Client: The target is a PqqD family peptide modification chaperone from an unclassified Sphingomonas.

Target sequence: MFVRSPSALWTELDGQFMLMNIENGSYYEMAGIGGAIWQMLETPQSEAELIEAILSRYDVERDQCTRDVRAFLDKLVATHVVTEQPDSAGTTAPPAG

Starting nanobody sequence: DVQLVESGGGLVQPGGSLRLSCAASGRTSGIVFMGWFRQAPGKAREFVVAILGNSRTVDAVSLEGRFTISRDNAKNTVYLQINSLRPEDTAVYYCASALRSGRRGRFMVEFNLYWGQGTLVTVSS

The predicted pose of the binder on its target:
């Protein structure tokens, strides 16, 4: 599950999202599909949910969409504007030992 | 490779106004964003206002429109007009600029931020 980081600095202007990460000195602009994904991340979303939502709204090829969405989410997590939430149930089995 | 120099900070009375300047030099042709942030003692740096390459402006909603940015393209300079100053506006004000980094994602465009040294604004009677 992916969700917006509470500490992300962002704003919207004319349907374009601008994100800032003070810690790594980066600035991002996104619109279109990137903006749509950012809007969906107001609530927790899985990669699969994001891919299916994009395929239903845009005329894009599934394999390319999958690659692009994965790369985009990886970048957002790496820059700390999105977090990947684990299952809230926690670990129910110890490591093999 | 951009250098940012802020000026215009100082001591002002509550209710007063102040105009800050940020001059950019160096490789300024790639600037797509210039903006202002501030940091009060013991607090995190926060966004104030910015002007984009298309001359549109964005401000922090919590600041109630008291902060206005303008730009002089011939001088590569942005100005921050601060009105109705309050003691809680006391902070070091930093200019920031975003330059094209050459990295392009499928769904986003990435830029690097550059920062000035800051200029202190103190609001006190």
């Amino acid at each position: 599950m992916f969700v917006r980081s509470p500490s992300a600095l962002w704003t919207e202007l004319d349907g374009q999202f601008m994100l800032m990460n003070i810690e790594n000195g980066s600035y991002y602009e996104m619109a279109g599909i990137g903006g749509a994904i950012w809007q969906m991340l107001e609530t927790p979303q899985s990669e699969a949910e994001l891919i299916e939502a994009i395929l239903s709204r845009y005329d894009v090829e599934r394999d390319q969409c999958t690659r692009d969405v994965r790369a985009f989410l990886d970048k957002l997590v790496a820059t700390h504007v999105v977090t990947e939430q684990p299952d809230s149930a926690g670990t129910t089995a110890p490591p093999a030992g | 490779d951009v250098q940012l120099v802020e000026s215009g900070g100082g001591l002002v009375q509550p209710g007063g106004s102040l105009r800050l300047s940020c001059a950019a030099s160096g490789r300024t042709s790639g600037i797509v964003f210039m903006g202002w942030f501030r940091q009060a003692p013991g607090k995190a740096r926060e966004f104030v206002v910015a002007i984009l390459g298309n001359s549109r402006t964005v401000d922090a909603v919590s600041l109630e429109g008291r902060f206005t940015i303008s730009r002089d393209n011939a001088k590569n300079t942005v100005y921050l007009q601060i009105n109705s100053l309050r003691p809680e506006d006391t902070a070091v004000y930093y200019c920031a600029s975003a330059l094209r980094s050459g990295r392009r994602g499928r769904f986003m465009v990435e830029f690097n931020l550059y920062w000035g040294q800051g200029t202190l604004v103190t609001v006190s009677s």

Consultant: All structures and outcomes here come from comparing computed models, and none is measured.

Client: Numbering each chain sequentially, the first variant gives the binder lysine in place of Arg106, which forms a salt bridge with target Asp68, and isoleucine in place of Asn112, which grazes target Gly25. Is affinity expected to increase?

Consultant: No, little change is expected, so the starting design remains the incumbent. Lys106 still meets Asp68, though without the salt bridge, and Ile112 stays peripheral.

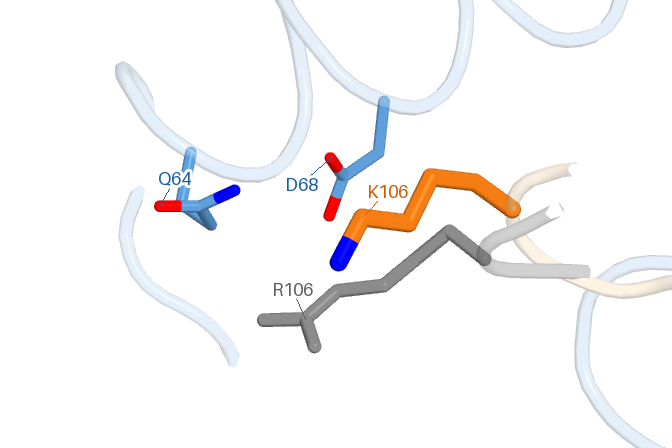
Lysine in place of Arg106 near target Gln64 and Asp68, with the old side chain gray, the new one orange and target residues blue. In every panel, a dashed line is a polar contact in that particular model; a bond that most other predictions lack is treated as absent in the text.

Client: Take lysine in place of Arg106 again, with tyrosine in place of Phe33, which rests on target Met20 and Tyr27. Does recognition improve?

Consultant: Yes, predicted recognition improves, and both edits enter the incumbent. Tyr33 keeps those contacts and adds a hydrogen bond to the backbone of target Gly25, while Lys106 touches target Asp68. The new hydroxyl plausibly helps, although its effect is not isolated.

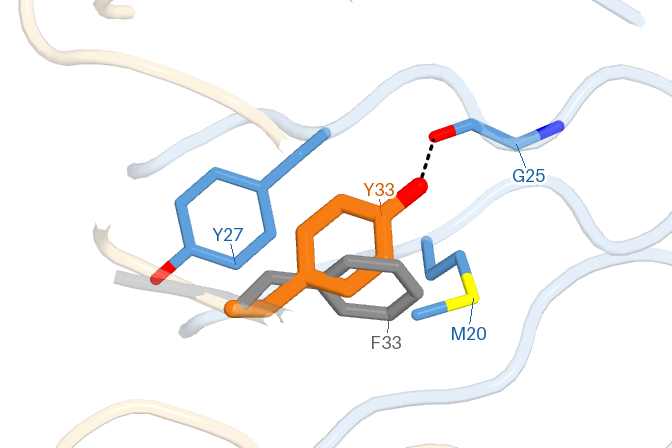
Tyrosine in place of Phe33, with target Met20, Gly25 and Tyr27.

Client: Binder Phe107 sits among target Ile33, Gly34, Ile37, Asp68, Val69 and Phe72, and binder Phe111 lies along target Tyr27, Tyr28 and Glu29. Does tyrosine in place of Phe107, with isoleucine in place of Phe111, affect binding at all?

Consultant: Yes, it greatly weakens predicted binding. Tyr107 occupies the same pocket between helices, while Ile111 loses Tyr28 but gains a backbone hydrogen bond with Tyr27. Burying a hydroxyl in that largely nonpolar pocket may be costly, though either edit could be responsible.

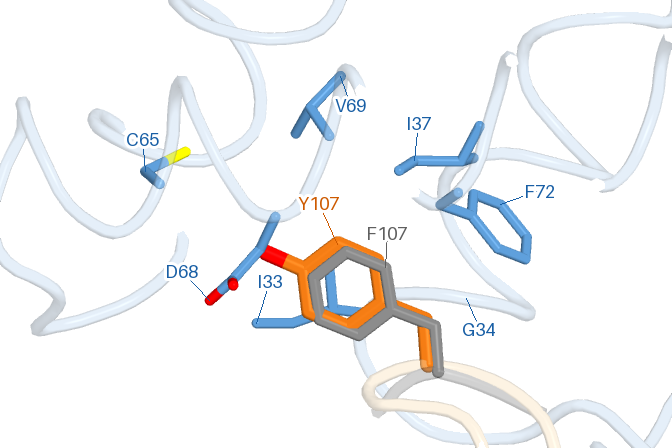
Tyrosine in place of Phe107, with target Ile33, Ile37, Val69 and Phe72.

Client: Is binding lower or higher with proline in place of Phe107 in that pocket, and glutamine in place of Glu110, which touches target Tyr28 and pairs with target Lys75?

Consultant: Lower, in the prediction, and the binder shifts. Pro107 makes a backbone hydrogen bond with target Ala31 but keeps only Phe72 from the pocket. Gln110 retains Tyr28 without the salt bridge. Both losses probably matter.

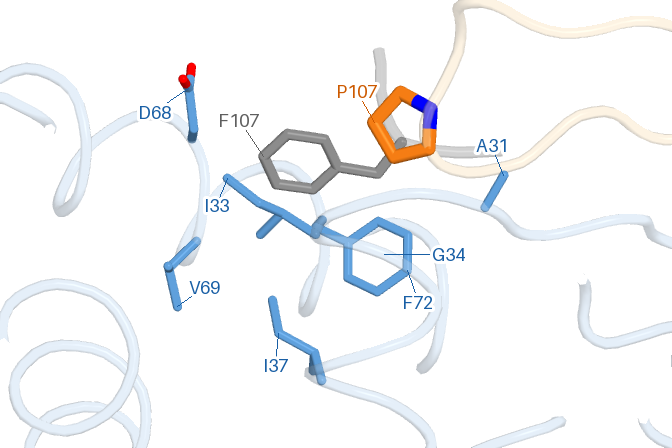
Proline in place of Phe107, with target Ala31, Ile37 and Phe72.

Client: Should affinity rise with phenylalanine in place of Tyr33, which bonds to target Gly25, and aspartate in place of Glu110, the partner of target Lys75?

Consultant: No, a large decrease is expected, and no reliable bound arrangement emerges. The starting design accommodates Phe33, so suspicion falls on aspartate's shorter reach.

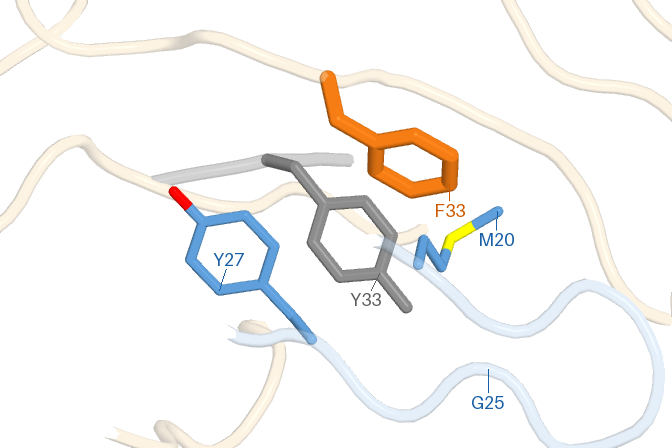
Phenylalanine in place of Tyr33, with target Met20, Gly25 and Tyr27.

Client: Binder Val32 touches target Tyr27, and binder Leu113 touches target Gly25. Does tryptophan in place of Val32, with tyrosine in place of Leu113, improve recognition?

Consultant: No, predicted recognition is far worse. The binder cannot be placed with confidence, so crowding by the larger rings is only a guess.

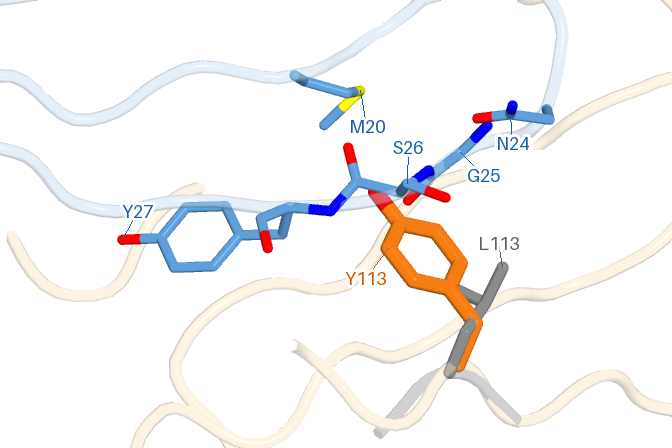
Tyrosine in place of Leu113, overlaid on the incumbent's pose near target Met20, Gly25 and Tyr27.

Client: Binder Leu52 skims target Thr11, Met20 and Tyr27, while binder Met108 lies against target Tyr28 and Phe72. Does arginine in place of Leu52, with lysine in place of Met108, do anything to binding?

Consultant: Yes, modelled binding weakens sharply, leaving no dependable contacts to inspect. Both edits put charge where nonpolar side chains sat, which may particularly disfavor the aromatic patch around binder position 108.

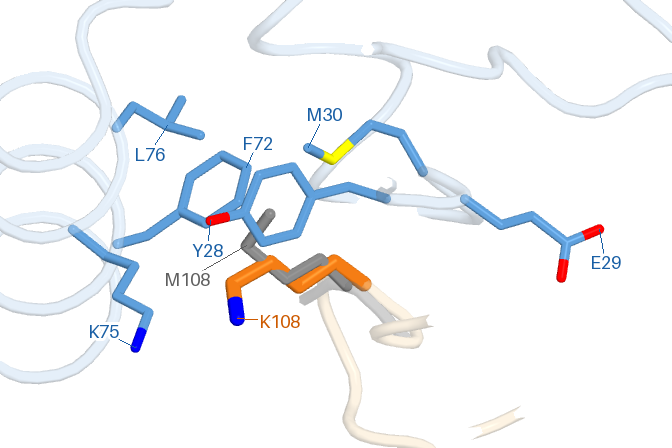
Lysine in place of Met108, with target Tyr28, Met30, Phe72 and Lys75.

Client: Is binding lower or higher with arginine in place of Val32, beside target Tyr27, and tryptophan in place of Glu110, beside target Tyr28 and Lys75?

Consultant: Neither; it is predicted to be essentially the same, and the incumbent stays. Arg32 keeps Tyr27 and gains a salt bridge with target Glu29. Trp110 gives up its salt bridge but lies against Tyr28 and Lys75. Gains and losses may cancel.

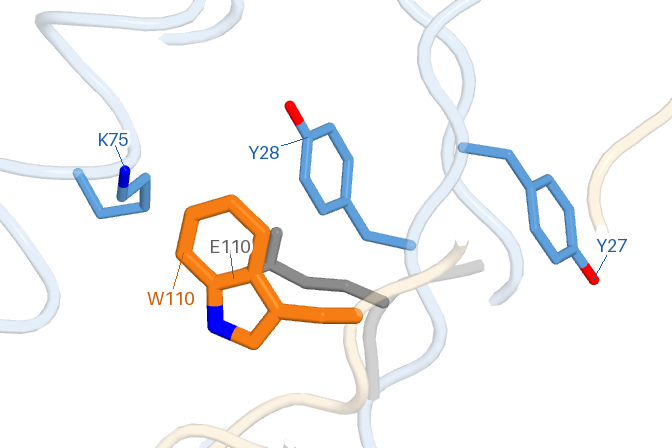
Tryptophan in place of Glu110, with target Tyr27, Tyr28 and Lys75.

Client: Binder Tyr33 contacts target Met20, Gly25 and Tyr27, whereas binder Arg56 only brushes target Thr11, Glu12 and Leu13. Is leucine in place of Tyr33, with serine in place of Arg56, expected to increase affinity?

Consultant: No, a decrease is expected. Leu33 keeps only Tyr27, and Ser56 hardly reaches Leu13. Losing the ring and its hydrogen bond seems the likelier cause.

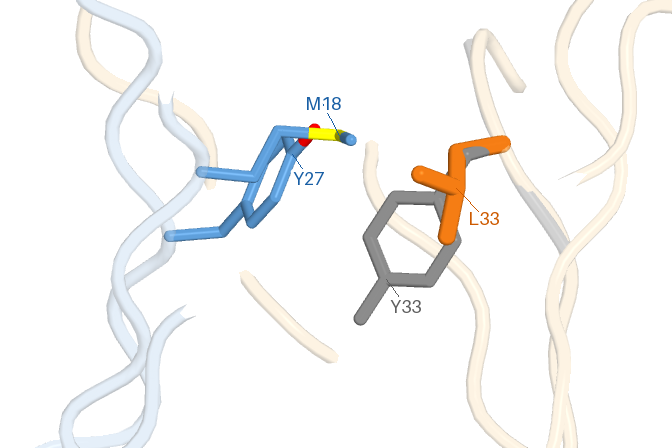
Leucine in place of Tyr33, with target Met18 and Tyr27.

Client: Does leucine in place of Phe111 alone, along target Tyr27, Tyr28 and Glu29, improve recognition?

Consultant: No, computed recognition worsens greatly, and the binder's placement becomes uncertain. Perhaps a branched side chain fits against this strand less comfortably than a flat ring.

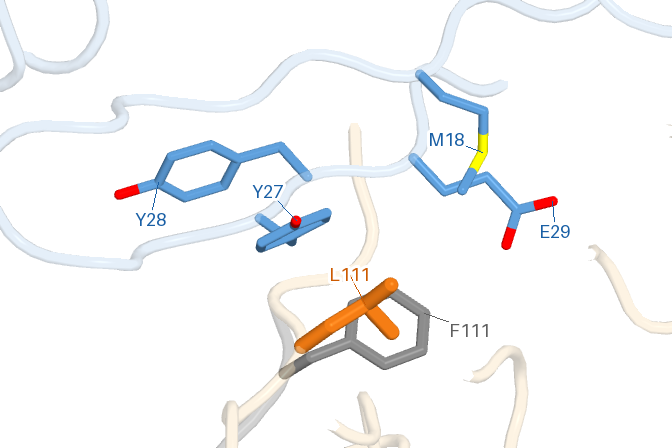
Leucine in place of Phe111, with target Tyr27, Tyr28 and Glu29.

Client: Consider leucine in place of Tyr33 again, now with histidine in place of Arg56, which lies loosely by target Leu13. Does that alter binding?

Consultant: Yes, predicted binding weakens. His56 settles against Leu13, but Leu33 again loses target Met20 and Gly25. Two similar results cast suspicion on the shared leucine.

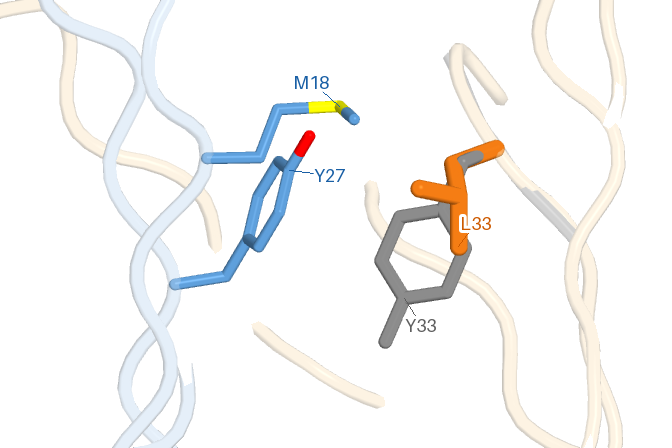
Leucine in place of Tyr33, beside target Met18 and Tyr27.

Client: Is binding lower or higher with glycine in place of Phe111, on the target's Tyr27 to Glu29 stretch, and tyrosine in place of Asn112, which has no consistent target contact?

Consultant: Higher, by prediction, and both edits join the incumbent. Gly111 makes a backbone hydrogen bond with Tyr27, binder Met108 gains target Lys75 and Leu76, and Tyr112 finds no steady partner. Glycine may let the backbones pair closely where leucine fits poorly, but neither edit can take sole credit.

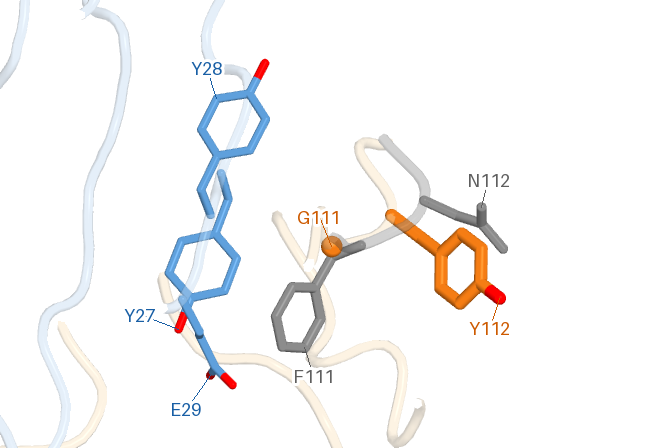
Glycine in place of Phe111 and tyrosine in place of Asn112, with target Tyr27, Tyr28 and Glu29.

Client: Should affinity increase with phenylalanine in place of Asn54, which touches target Leu13, and threonine in place of Phe107, which fills the helical pocket?

Consultant: No, a large decrease is expected. Phe54 makes no lasting contact, Thr107 reaches only target Phe72, and binder Lys106 loses the salt bridge it makes with target Asp68 in the incumbent. An underfilled pocket is the likely problem.

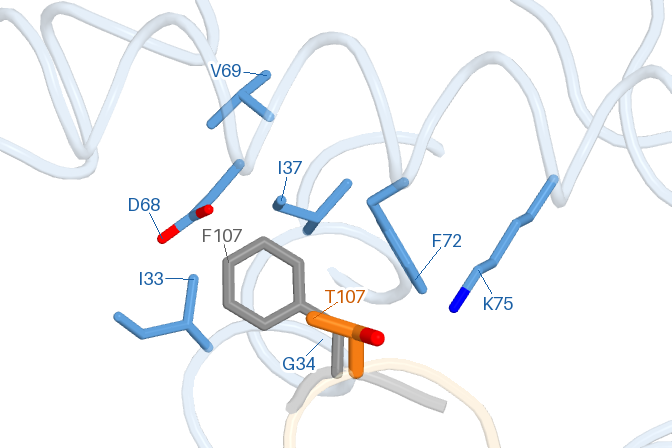
Threonine in place of Phe107, with target Ile33, Ile37, Asp68 and Phe72.

Client: Does recognition improve with tryptophan in place of Phe107 in that pocket, and histidine in place of Leu113, next to target Gly25?

Consultant: No, predicted recognition is much poorer, with no trustworthy docking. Tryptophan may be too large for the pocket, although histidine could also contribute.

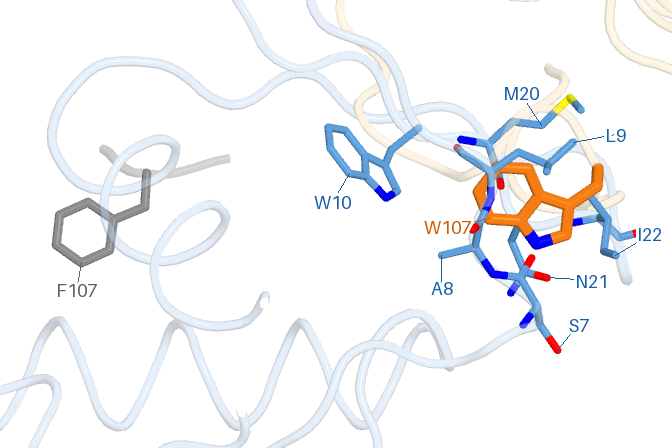
Tryptophan in place of Phe107, overlaid on the incumbent's pose, with target Leu9, Trp10, Met20 and Ile22.

Client: Binder Lys106 pairs with target Asp68, and binder Met108 nestles among target Tyr28, Met30, Phe72, Lys75 and Leu76. Does tyrosine in place of Lys106, with phenylalanine in place of Met108, affect binding?

Consultant: Yes, it severely weakens modelled binding, and the complex is too uncertain to read. Losing the charge pair could hurt, as could forcing a rigid ring into flexible methionine's space.

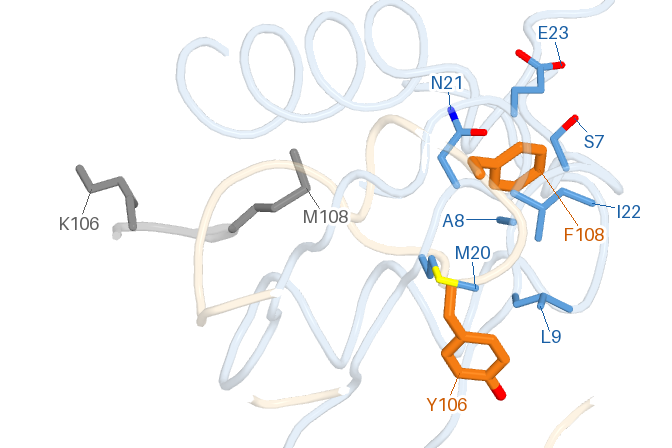
Phenylalanine in place of Met108 and tyrosine in place of Lys106, overlaid on the incumbent's pose, with target Leu9, Met20 and Ile22.

Client: Is binding lower or higher with glycine in place of Asn54, against target Leu13, and valine in place of Leu113, against target Gly25?

Consultant: Far lower, as predicted, with no convincing placement. Both side chains shrink and may lose their contacts, but the cause is unresolved.

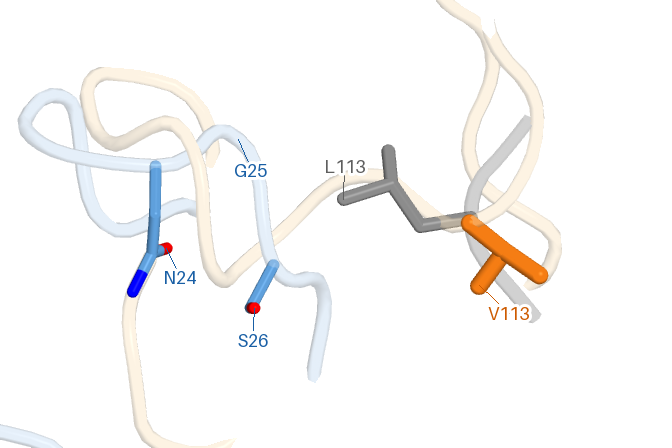
Valine in place of Leu113, overlaid on the incumbent's pose near target Asn24, Gly25 and Ser26.

Client: Is leucine in place of Glu110, which now rests on target Tyr28, expected to raise affinity?

Consultant: No, a steep drop is expected. Leu110 still touches Tyr28, but binder Tyr33 loses target Tyr27 and binder Lys106 loses contact with target Asp68. The harm may be indirect, since the local contacts don't explain it.

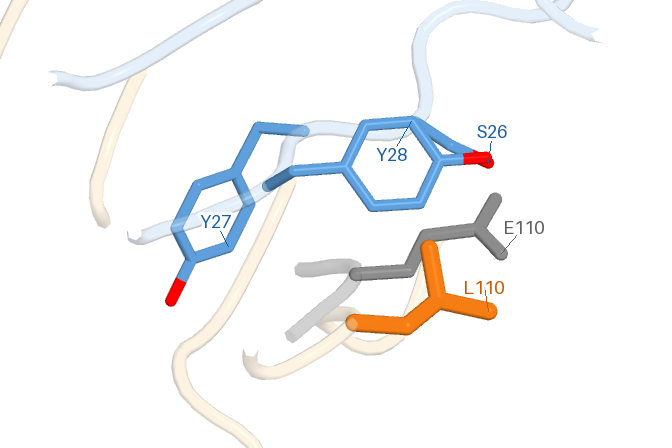
Leucine in place of Glu110, with target Ser26, Tyr27 and Tyr28.

Client: Binder Val58 touches target Leu9, and binder Gly111 bonds to the backbone of target Tyr27. Does phenylalanine in place of Val58, with proline in place of Gly111, improve recognition?

Consultant: No, predicted recognition falls greatly, even though Phe58 adds target Trp10, Thr11 and Met20. Pro111 touches Tyr27 but loses the hydrogen bond. Proline lacks an amide hydrogen, so disrupted strand pairing is a plausible reason.

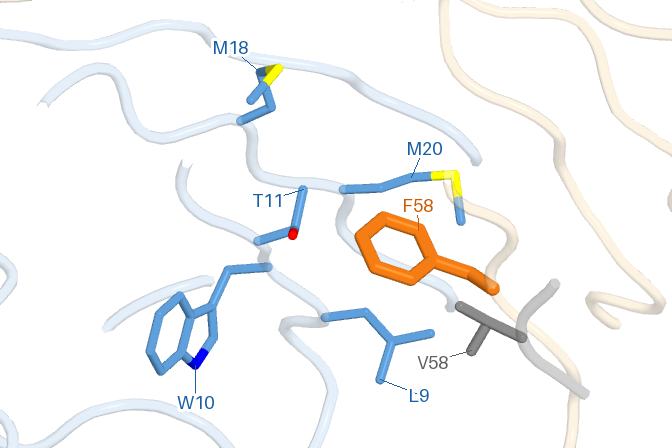
Phenylalanine in place of Val58, with target Leu9, Trp10, Thr11 and Met20.

Client: Does phenylalanine in place of Leu113, whose only contact is target Gly25, do anything to binding?

Consultant: Yes, it strengthens predicted binding, and this variant becomes the incumbent. Phe113 lies against target Met20, Gly25 and Tyr27 and makes a backbone hydrogen bond with Gly25. Binder Arg45 gains contact with target Ile22, and binder Trp115 bonds to that residue's backbone. The ring probably fills this surface more fully.

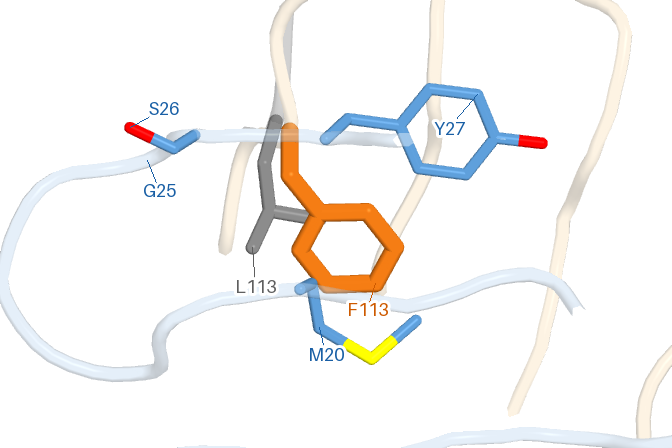
Phenylalanine in place of Leu113, with target Met20, Gly25, Ser26 and Tyr27.

Client: Which design is best overall?

Consultant: This incumbent, which carries Tyr33, Lys106, Gly111, Tyr112 and Phe113. Its predicted binding is far better than the starting design's, and its interface is modelled with confidence.

Final sequence: DVQLVESGGGLVQPGGSLRLSCAASGRTSGIVYMGWFRQAPGKAREFVVAILGNSRTVDAVSLEGRFTISRDNAKNTVYLQINSLRPEDTAVYYCASALRSGRRGKFMVEGYFYWGQGTLVTVSS

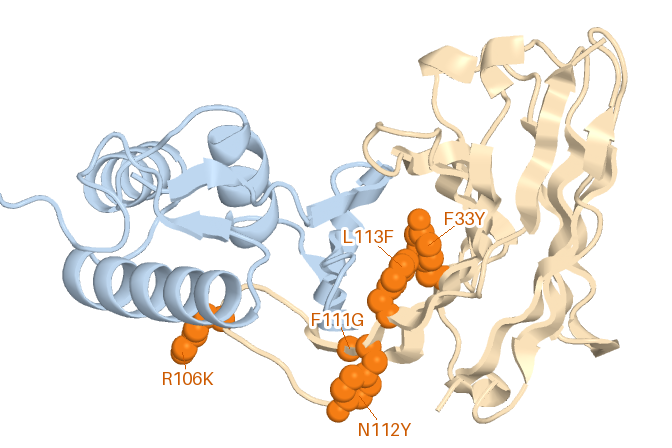
The whole final complex, with the target pale blue, the binder pale orange and side chains that differ from the start as orange spheres.

Client: What does this target want from a binder?

Consultant: The predictions favor a CDR3 loop that anchors against the target's helices and pairs with its exposed strand. Binder Phe107 fills the nonpolar pocket, flexible Met108 lies by target Tyr28 and Phe72, and a positive residue at binder position 106 faces target Asp68. The backbones of binder Val109, Gly111 and Phe113 bond to target Glu29, Tyr27 and Gly25, respectively.

On the binder, they favor phenylalanine at 113, the only gain traced to a single edit, and glycine at 111, seen only alongside Tyr112. Glutamate suits 110, near target Lys75, although tryptophan is tolerated with Arg32. Tyrosine is preferred at binder position 33, where it ends up bonding to target Thr11 and touching target Met18. Framework residues Phe37, Arg45 and Trp115 cover the target's nonpolar Leu9, Met20 and Ile22.

The predictions argue most directly against leucine at binder positions 110 and 111. With less certainty, because those edits come in pairs, they also discourage replacing Phe107 or Met108, removing the ring at 33, and putting proline at 111.